The binder covers a surface made of a helix face, neighbouring strands and loops on the putative Se/S carrier protein-like domain-containing protein from Romboutsia.

Target sequence: MNEMYIVSFNSTHHAIRLDKLLGEASVRATTLPTPREITASCGISIRFLYEDIEKVKAILAENNIEYKGIYKIIRLENGTKEVENIG

Starting antibody Fv: VH: EVQLVESGGGLVKPGGSLRLSCAASGFTFDDYYFHWVRQTPEKRLEWVATIKYTESDVYFPDSVKGRFTISRDNAKNSLYLQMNSLRAEDTAVYYCARTSLKLNGGFVNIIVVWGQGTTVTVSS VL: DIVMTQTPLSLSVTPGQPASISCKSSQRIDIFDEYQFLNWYLQKPGQSPQLLIYYASNRASGVPDRFSGSGSGTDFTLKISRVEAEDVGVYYCMQNLEYPYTFGGGTKVEIK

Predicted complex (target, then binder):
Amino acid sequence: MNEMYIVSFNSTHHAIRLDKLLGEASVRATTLPTPREITASCGISIRFLYEDIEKVKAILAENNIEYKGIYKIIRLENGTKEVENIG
Amino acid sequence: EVQLVESGGGLVKPGGSLRLSCAASGFTFDDYYFHWVRQTPEKRLEWVATIKYTESDVYFPDSVKGRFTISRDNAKNSLYLQMNSLRAEDTAVYYCARTSLKLNGGFVNIIVVWGQGTTVTVSS
Amino acid sequence: DIVMTQTPLSLSVTPGQPASISCKSSQRIDIFDEYQFLNWYLQKPGQSPQLLIYYASNRASGVPDRFSGSGSGTDFTLKISRVEAEDVGVYYCMQNLEYPYTFGGGTKVEIK
């Protein structure tokens, strides 16, 4: 699998809120540093499975969680990465 | 300062039960995941439990699954490990541990803070 | 389960000389070759483990720059450029990509 999906944040507070809510909804999530392709500064991202994207979007909206963006990251055959903002 | 202090270790016979406690201070307890990691007499480190933010979001290796329960009391800043049906191979020093959410400007899920440990001996 | 294999099991090092410890995982522990879920801990005599390196190559706060980590995928290395007396202890690698989290068997470092 050469793609992953993340929600990126500039705020620890909002990242923790999403992580808690995803756990309560039994959505599998992994915390990792925001990829450099998205920001040169420090940030937090939460990785989720694409099958859960509508749940993640709903939770973000229903709870007014501030976030930087939702991104799809694709690893190409030549080893480079493409980043697409998908929300 | 951040502190984790374990208690409740002791000598117990096989088939017995023991409850470990971990008192936390110096940080906002509610915002962190917690773990139990044990060190065997042979000095091997073994992860034995993780609790995220709720008691429904817990993880165990097969070696202790069904026998151990992890819980947290956010009002008391305390973490617990209930150990049942103990076996000789559960003999170890048990550490409670906390993840870091931010380390050198990055957000990570890394075990960073460790208590001093409490010793559990399971012997006839 | 992901098995973590450390070599050597022990090192005896002259003060001021370099040391190198290898950790190999039974399967890849990276995401996109970028996020290496490999951490290094030192347990000094009589102490709890302490974090040295996270995500394969990042030094934890307060860790001297003589410690460095490298590697990717399944092969990882911890290097100490000049071993000092305070570096004595047991070094463990650990993966946190997937449950169950697993540690290497440890490498004991001594001064000769």
């Amino acid at each position: 699998m050469n793609e992953m999906y993340i929600v990126s944040f500039n705020s620890t507070h909002h990242a923790i809120r999403l992580d808690k809510l995803l756990g309560e909804a039994s959505v599998r999530a992994t915390t990792l540093p925001t990829p450099r392709e998205i920001t040169a500064s420090c940030g937090i991202s939460i990785r989720f499975l694409y099958e859960d994207i509508e749940k993640v979007k709903a939770i973000l909206a229903e709870n007014n969680i501030e976030y930087k963006g939702i991104y799809k990251i694709i690893r190409l055959e030549n080893g480079t990465k493409e980043v697409e903002n998908i929300g | 300062e951040v502190q984790l202090v374990e208690s409740g270790g002791g000598l117990v016979k096989p088939g017995g039960s023991l409850r470990l406690s971990c008192a936390a201070s110096g940080f906002t307890f509610d915002d962190y995941y917690f773990h139990w990691v044990r060190q065997t007499p042979e000095k091997r480190l073994e992860w034995v439990a993780t609790i995220k933010y709720t008691e429904s979001d817990v993880y165990f290796p097969d070696s202790v699954k069904g026998r151990f329960t992890i819980s947290r009391d956010n009002a008391k800043n305390s973490l617990y490990l209930q150990m049942n049906s103990l076996r000789a191979e559960d003999t170890a020093v048990y550490y409670c541990a906390r993840t870091s959410l931010k380390l050198n400007g990055g957000f990570v899920n890394i075990i960073v803070v460790w208590g001093q440990g409490t010793t559990v001996t399971v012997s006839s | 389960d992901i098995v973590m294999t450390q070599t050597p099991l022990s090192l005896s090092v002259t003060p001021g000389q370099p040391a190198s410890i290898s950790c190999k995982s039974s399967q890849r522990i990276d995401i996109f070759d970028e996020y290496q879920f490999l951490n290094w801990y030192l347990q000094k005599p009589g102490q709890s483990p302490q974090l040295l390196i996270y995500y394969a190559s990042n030094r934890a706060s307060g860790v001297p720059d003589r410690f460095s980590g490298s590697g990717s995928g399944t092969d990882f290395t911890l290097k100490i450029s000049r071993v000092e007396a305070e570096d004595v202890g047991v070094y463990y690698c650990m993966q946190n990509l997937e449950y169950p989290y697993t540690f290497g068997g440890g490498t004991k470092v001594e001064i000769k």

All structures and binding outcomes here are predictions from a modelled interface, not measurements. Binder residues are marked HC (heavy chain) or LC (light chain) and numbered sequentially along each chain; unmarked residues are the target's. Each mutant is made from and compared with the baseline, the best design so far, and only improvements are carried forward.

## Mutant 1

What does LC E34R do to a CDR-L1 glutamate that forms a salt bridge with Lys81 but lies near the like-charged Glu37?

Prediction: Binding is expected to stay about the same. Arginine only grazes Arg36 and Glu37, so relief from repulsion may offset the lost bridge.

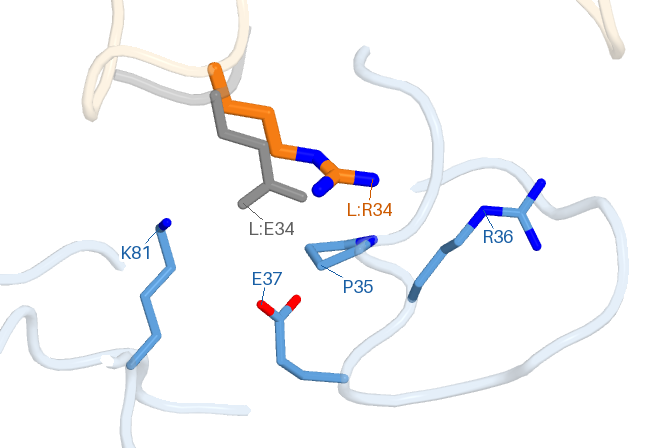
LC E34R near Arg36, Glu37 and Lys81, with the old side chain gray, the new one orange and target residues blue. Throughout, dashed lines are the polar contacts of just the one model drawn; the text goes by what most predictions agree on, which may be fewer bonds.

## Mutant 2

HC Thr54 in CDR-H2 rests against Glu24, while LC Ile29 in CDR-L1 has no steady target contact. How do HC T54V and LC I29V fare together?

Prediction: The pair is predicted to improve binding and becomes the baseline. HC Val54 covers Gly23 and Glu24, while LC Val29 stays out of contact. A nonpolar group may fit this helix better, though neither mutation is tested alone.

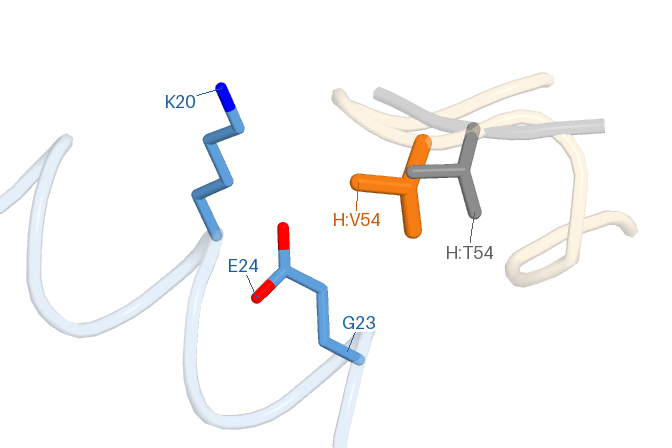
HC T54V beside Lys20, Gly23 and Glu24.

## Mutant 3

What if HC D57N alters a CDR-H2 contact with Gly23, while HC N109S replaces a CDR-H3 residue hydrogen-bonded to Thr31?

Prediction: This is a poorer predicted binder. HC Asn57 still meets Gly23, but HC Ser109 loses Thr31, and polar bonds elsewhere to Ala29 and Arg75 disappear. Serine may be too short, but either mutation could be responsible.

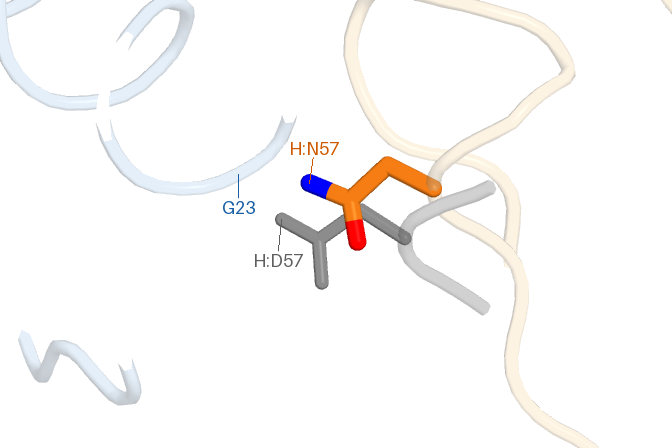
HC D57N beside Gly23.

## Mutant 4

Does HC G106N matter, at a CDR-H3 glycine that brushes Pro33, Cys42 and Gly43?

Prediction: It is predicted to be harmless, without benefit. Asparagine only skims Cys42, apparently finding no partner for its amide.

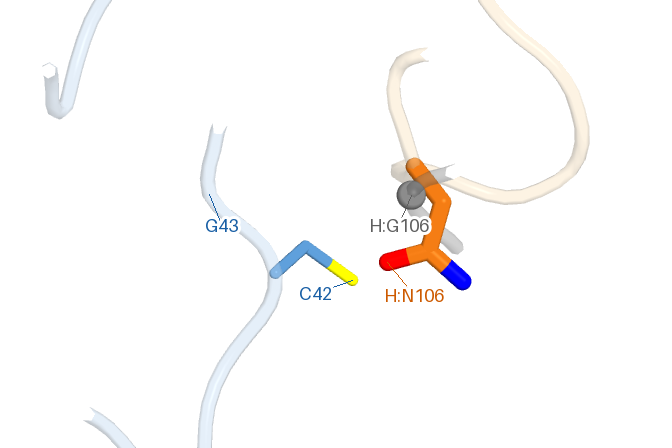
HC G106N near Cys42 and Gly43.

## Mutant 5

What happens when LC Y55L removes a CDR-L2 ring lying against Pro33?

Prediction: Modelled binding hardly changes. Leucine scarcely reaches Pro33, but HC Val108 now meets that proline and may compensate.

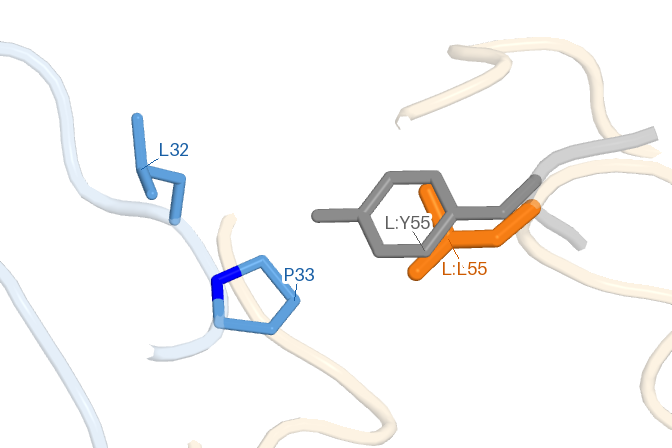
LC Y55L near Leu32 and Pro33.

## Mutant 6

LC Phe32 in CDR-L1 nestles among Asn2, Glu3, Met4, Ile73, Arg75 and Lys81. What follows from LC F32R?

Prediction: The mutation is expected to reduce affinity. Arginine retains only Met4. A flexible, positive side chain probably fills this site less well than a ring, especially beside Arg75 and Lys81.

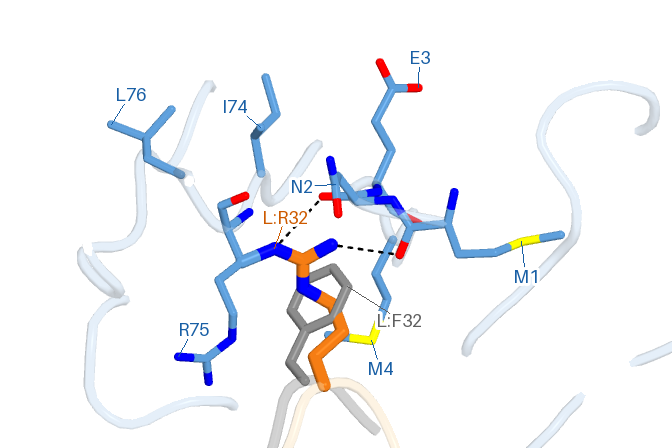
LC F32R with Asn2, Glu3, Met4 and Arg75.

## Mutant 7

What does HC G106M make of the glycine's faint contact with Pro33, Cys42 and Gly43?

Prediction: Expected affinity stays level. Methionine, like asparagine, just brushes Cys42. Elsewhere, HC Lys52 gains a salt bridge to Asp19 and LC Tyr35 loses its hydrogen bond to Pro33, shifts that may cancel.

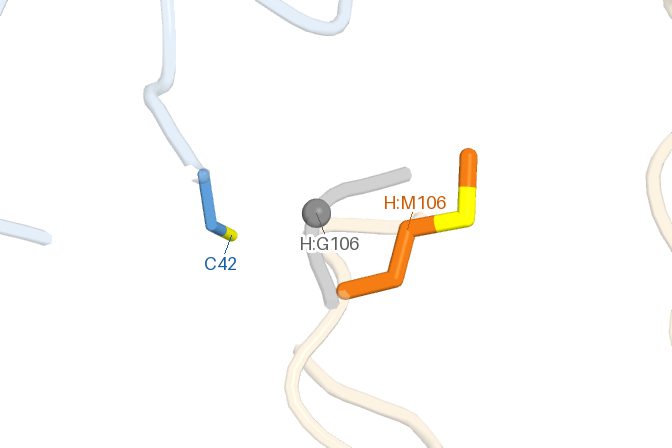
HC G106M near Cys42.

## Mutant 8

How does HC K102Y fare, at a CDR-H3 lysine with no lasting target contact?

Prediction: It is predicted to be neutral. Tyrosine finds no steady partner either, which probably explains why.

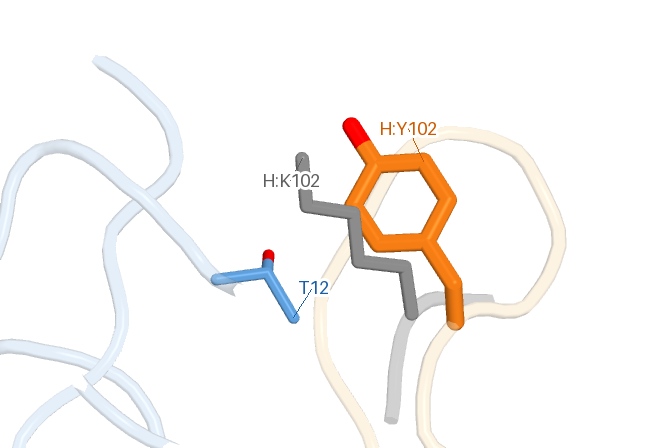
HC K102Y near Thr12.

## Mutant 9

HC Tyr53 in CDR-H2 lies across Ile16, Asp19 and Lys20. What is the effect of HC Y53L?

Prediction: It is predicted to boost binding and joins the baseline. Leucine keeps Asp19 and Lys20 but gives up Ile16. A smaller aliphatic group may sit more easily on the helix, though the contacts alone do not explain the gain.

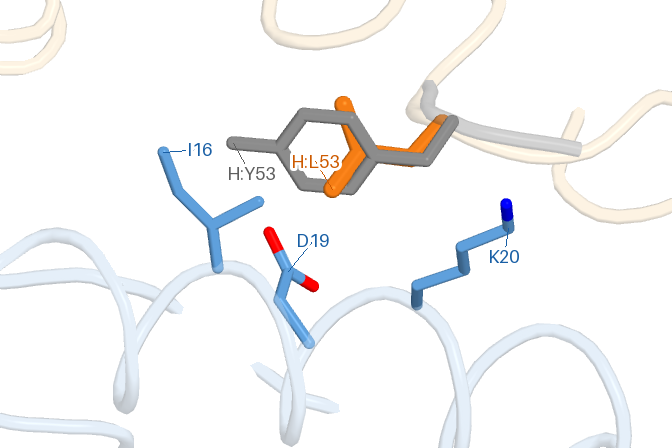
HC Y53L with Ile16, Asp19 and Lys20.

## Mutant 10

What about HC V58I, at a CDR-H2 valine that makes no regular contact with the target?

Prediction: Computed binding is much the same. Isoleucine also stays clear, so its extra carbon presumably adds nothing to the interface.

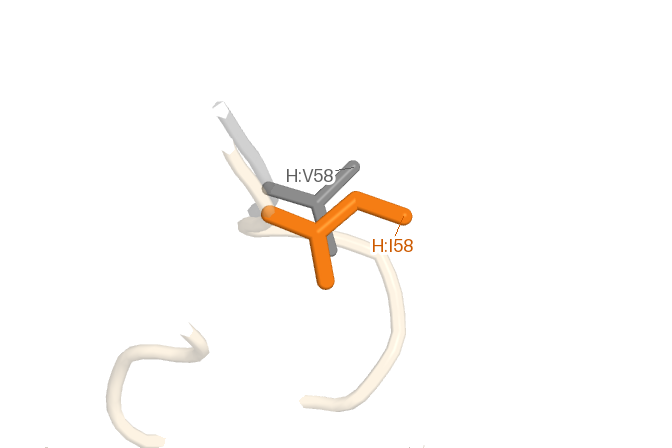
HC V58I, with no target residue close enough to draw.

## Mutant 11

HC Leu53 touches Asp19 and Lys20, and HC Gly105 in CDR-H3 grazes Cys42. What comes of HC L53Y with HC G105M?

Prediction: Together they are predicted to impair binding. Tyrosine regains Ile16, methionine merely skims Cys42, and HC Val54 loses a contact with Lys20. Given mutant 9, tyrosine is the likelier cause, although methionine may contribute.

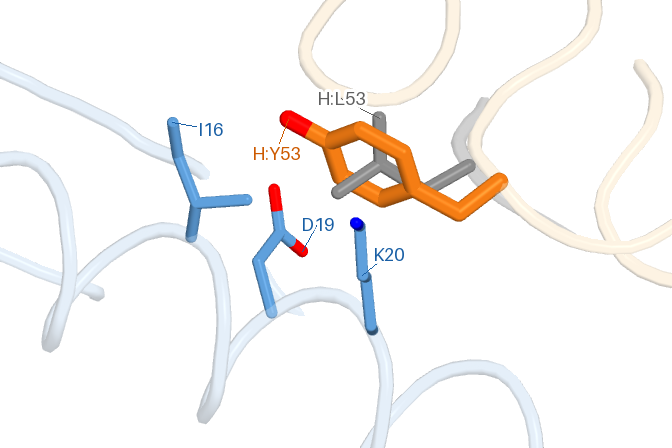
HC L53Y with Ile16, Asp19 and Lys20.

## Mutant 12

How does HC V54N affect a position now seated against Lys20, Gly23 and Glu24?

Prediction: It is predicted to diminish binding sharply. Asparagine keeps only faint contact with Lys20 and Glu24, and HC Asp57 also leaves Gly23. The polar amide probably cannot reproduce valine's close fit over the helix glycine.

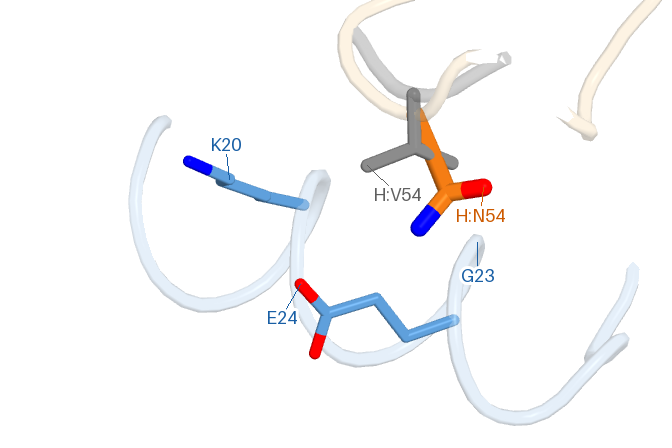
HC V54N beside Lys20, Gly23 and Glu24.

## Mutant 13

LC Asp33 in CDR-L1 forms a salt bridge with Arg75. What does LC D33G do?

Prediction: The change is predicted to be harmless, though no improvement. Glycine hardly meets Arg75, but LC Phe32 gains a backbone hydrogen bond to it, perhaps making up for the bridge.

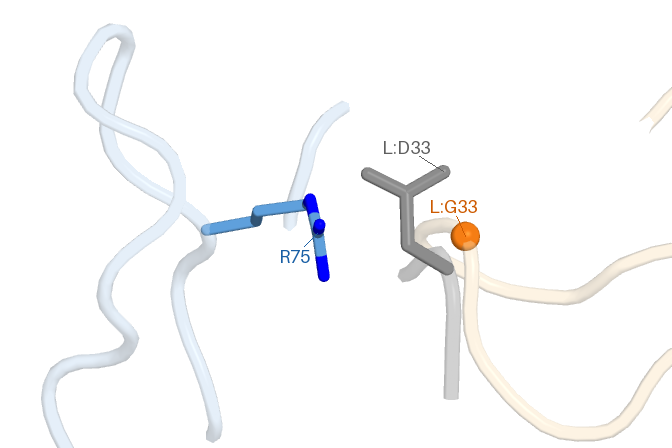
LC D33G beside Arg75.

## Mutant 14

What if HC D31Y changes a CDR-H1 residue touching Ile16, while HC L53H replaces the leucine against Asp19 and Lys20?

Prediction: The combination is predicted to be harmful. Both positions keep those partners, and histidine adds a hydrogen bond to Asp19. Burying a polar ring may cost more than that bond repays, but the mutations' effects cannot be separated.

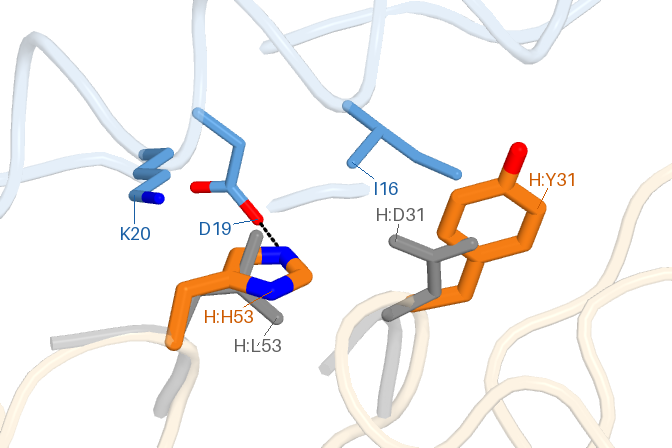
HC L53H and HC D31Y with Ile16, Asp19 and Lys20.

## Mutant 15

Does HC S56N make a difference where a CDR-H2 serine lightly touches Gly23?

Prediction: Little change in affinity is expected. Asparagine forms a hydrogen bond to the Gly23 backbone, which may simply replace one with water.

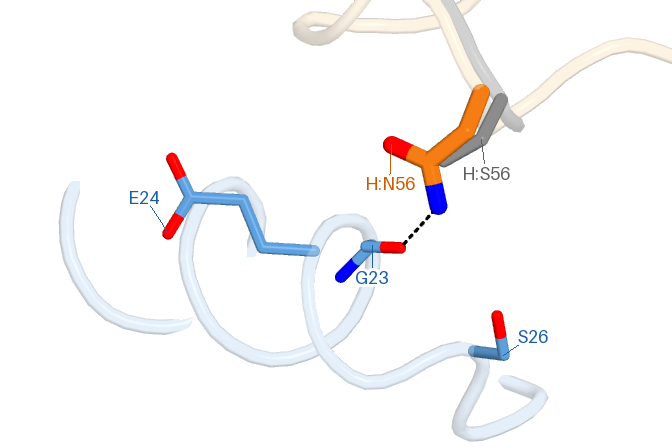
HC S56N near Gly23, Glu24 and Ser26.

## Mutant 16

HC Lys52 in CDR-H2 hydrogen-bonds to the Ala29 backbone, and LC Phe32 occupies its site around Met4 and Ile73, with a backbone hydrogen bond to Lys81. How do HC K52L and LC F32H fare?

Prediction: This is a far poorer predicted binder. Leucine has no steady contact, and histidine keeps only Asn2, Glu3 and Met4. Both the lost bonds and the smaller, more polar ring could contribute.

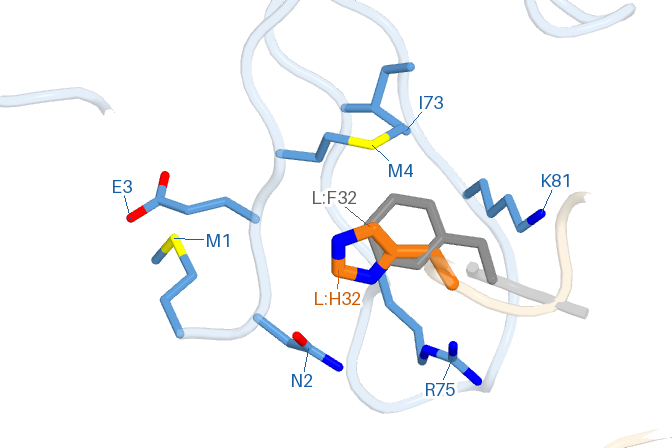
LC F32H with Asn2, Glu3, Met4, Ile73, Arg75 and Lys81.

## Mutant 17

What results from HC F107P, at a CDR-H3 ring resting on Thr31, Leu32, Pro33 and Ile44?

Prediction: It is expected to enhance affinity and is kept. Proline has no steady target contact, but HC Leu101 moves from Ile16 to Thr31, HC Val108 gains Leu32, and HC Leu53 reaches Ile16. Proline may favor a loop shape that seats other residues better.

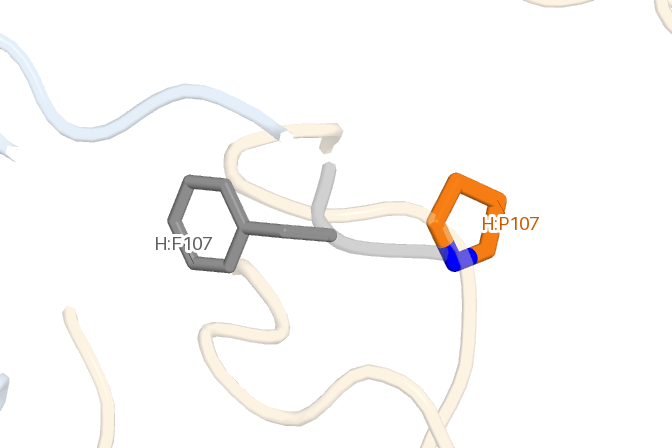
HC F107P, with the old binder laid onto the new pose and no target residue close enough to draw.

## What does this target want from a binder?

The best design carries HC Y53L, HC T54V, HC F107P and LC I29V. It is a far better predicted binder than the start, and its interface is modelled with confidence.

Final sequence: VH: EVQLVESGGGLVKPGGSLRLSCAASGFTFDDYYFHWVRQTPEKRLEWVATIKLVESDVYFPDSVKGRFTISRDNAKNSLYLQMNSLRAEDTAVYYCARTSLKLNGGPVNIIVVWGQGTTVTVSS VL: DIVMTQTPLSLSVTPGQPASISCKSSQRVDIFDEYQFLNWYLQKPGQSPQLLIYYASNRASGVPDRFSGSGSGTDFTLKISRVEAEDVGVYYCMQNLEYPYTFGGGTKVEIK

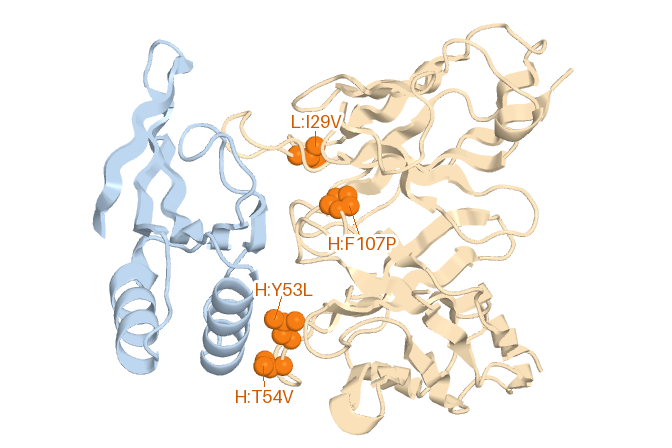
The final complex, with the target pale blue, the binder pale orange and side chains that differ from the start as orange spheres.

On the helix from Ile16 to Glu24, the predictions favor aliphatic side chains, HC Leu53 and HC Val54. On the strands around Met4 and Ile73, they favor the nonpolar ring of LC Phe32. In CDR-H3 they prefer HC Pro107, with HC Leu101 and HC Val108 covering Thr31 to Pro33. HC Lys52, HC Asn109 and LC Tyr35 supply hydrogen bonds to the target's backbone, although none is tested alone.

The predictions argue against asparagine at HC 54, tyrosine at HC 53 and arginine at LC 32. Histidine at HC 53 or LC 32 is suspect, but appears only in double mutants. Mutations at the fringe of the interface, even one adding a hydrogen bond, bring little predicted benefit on their own.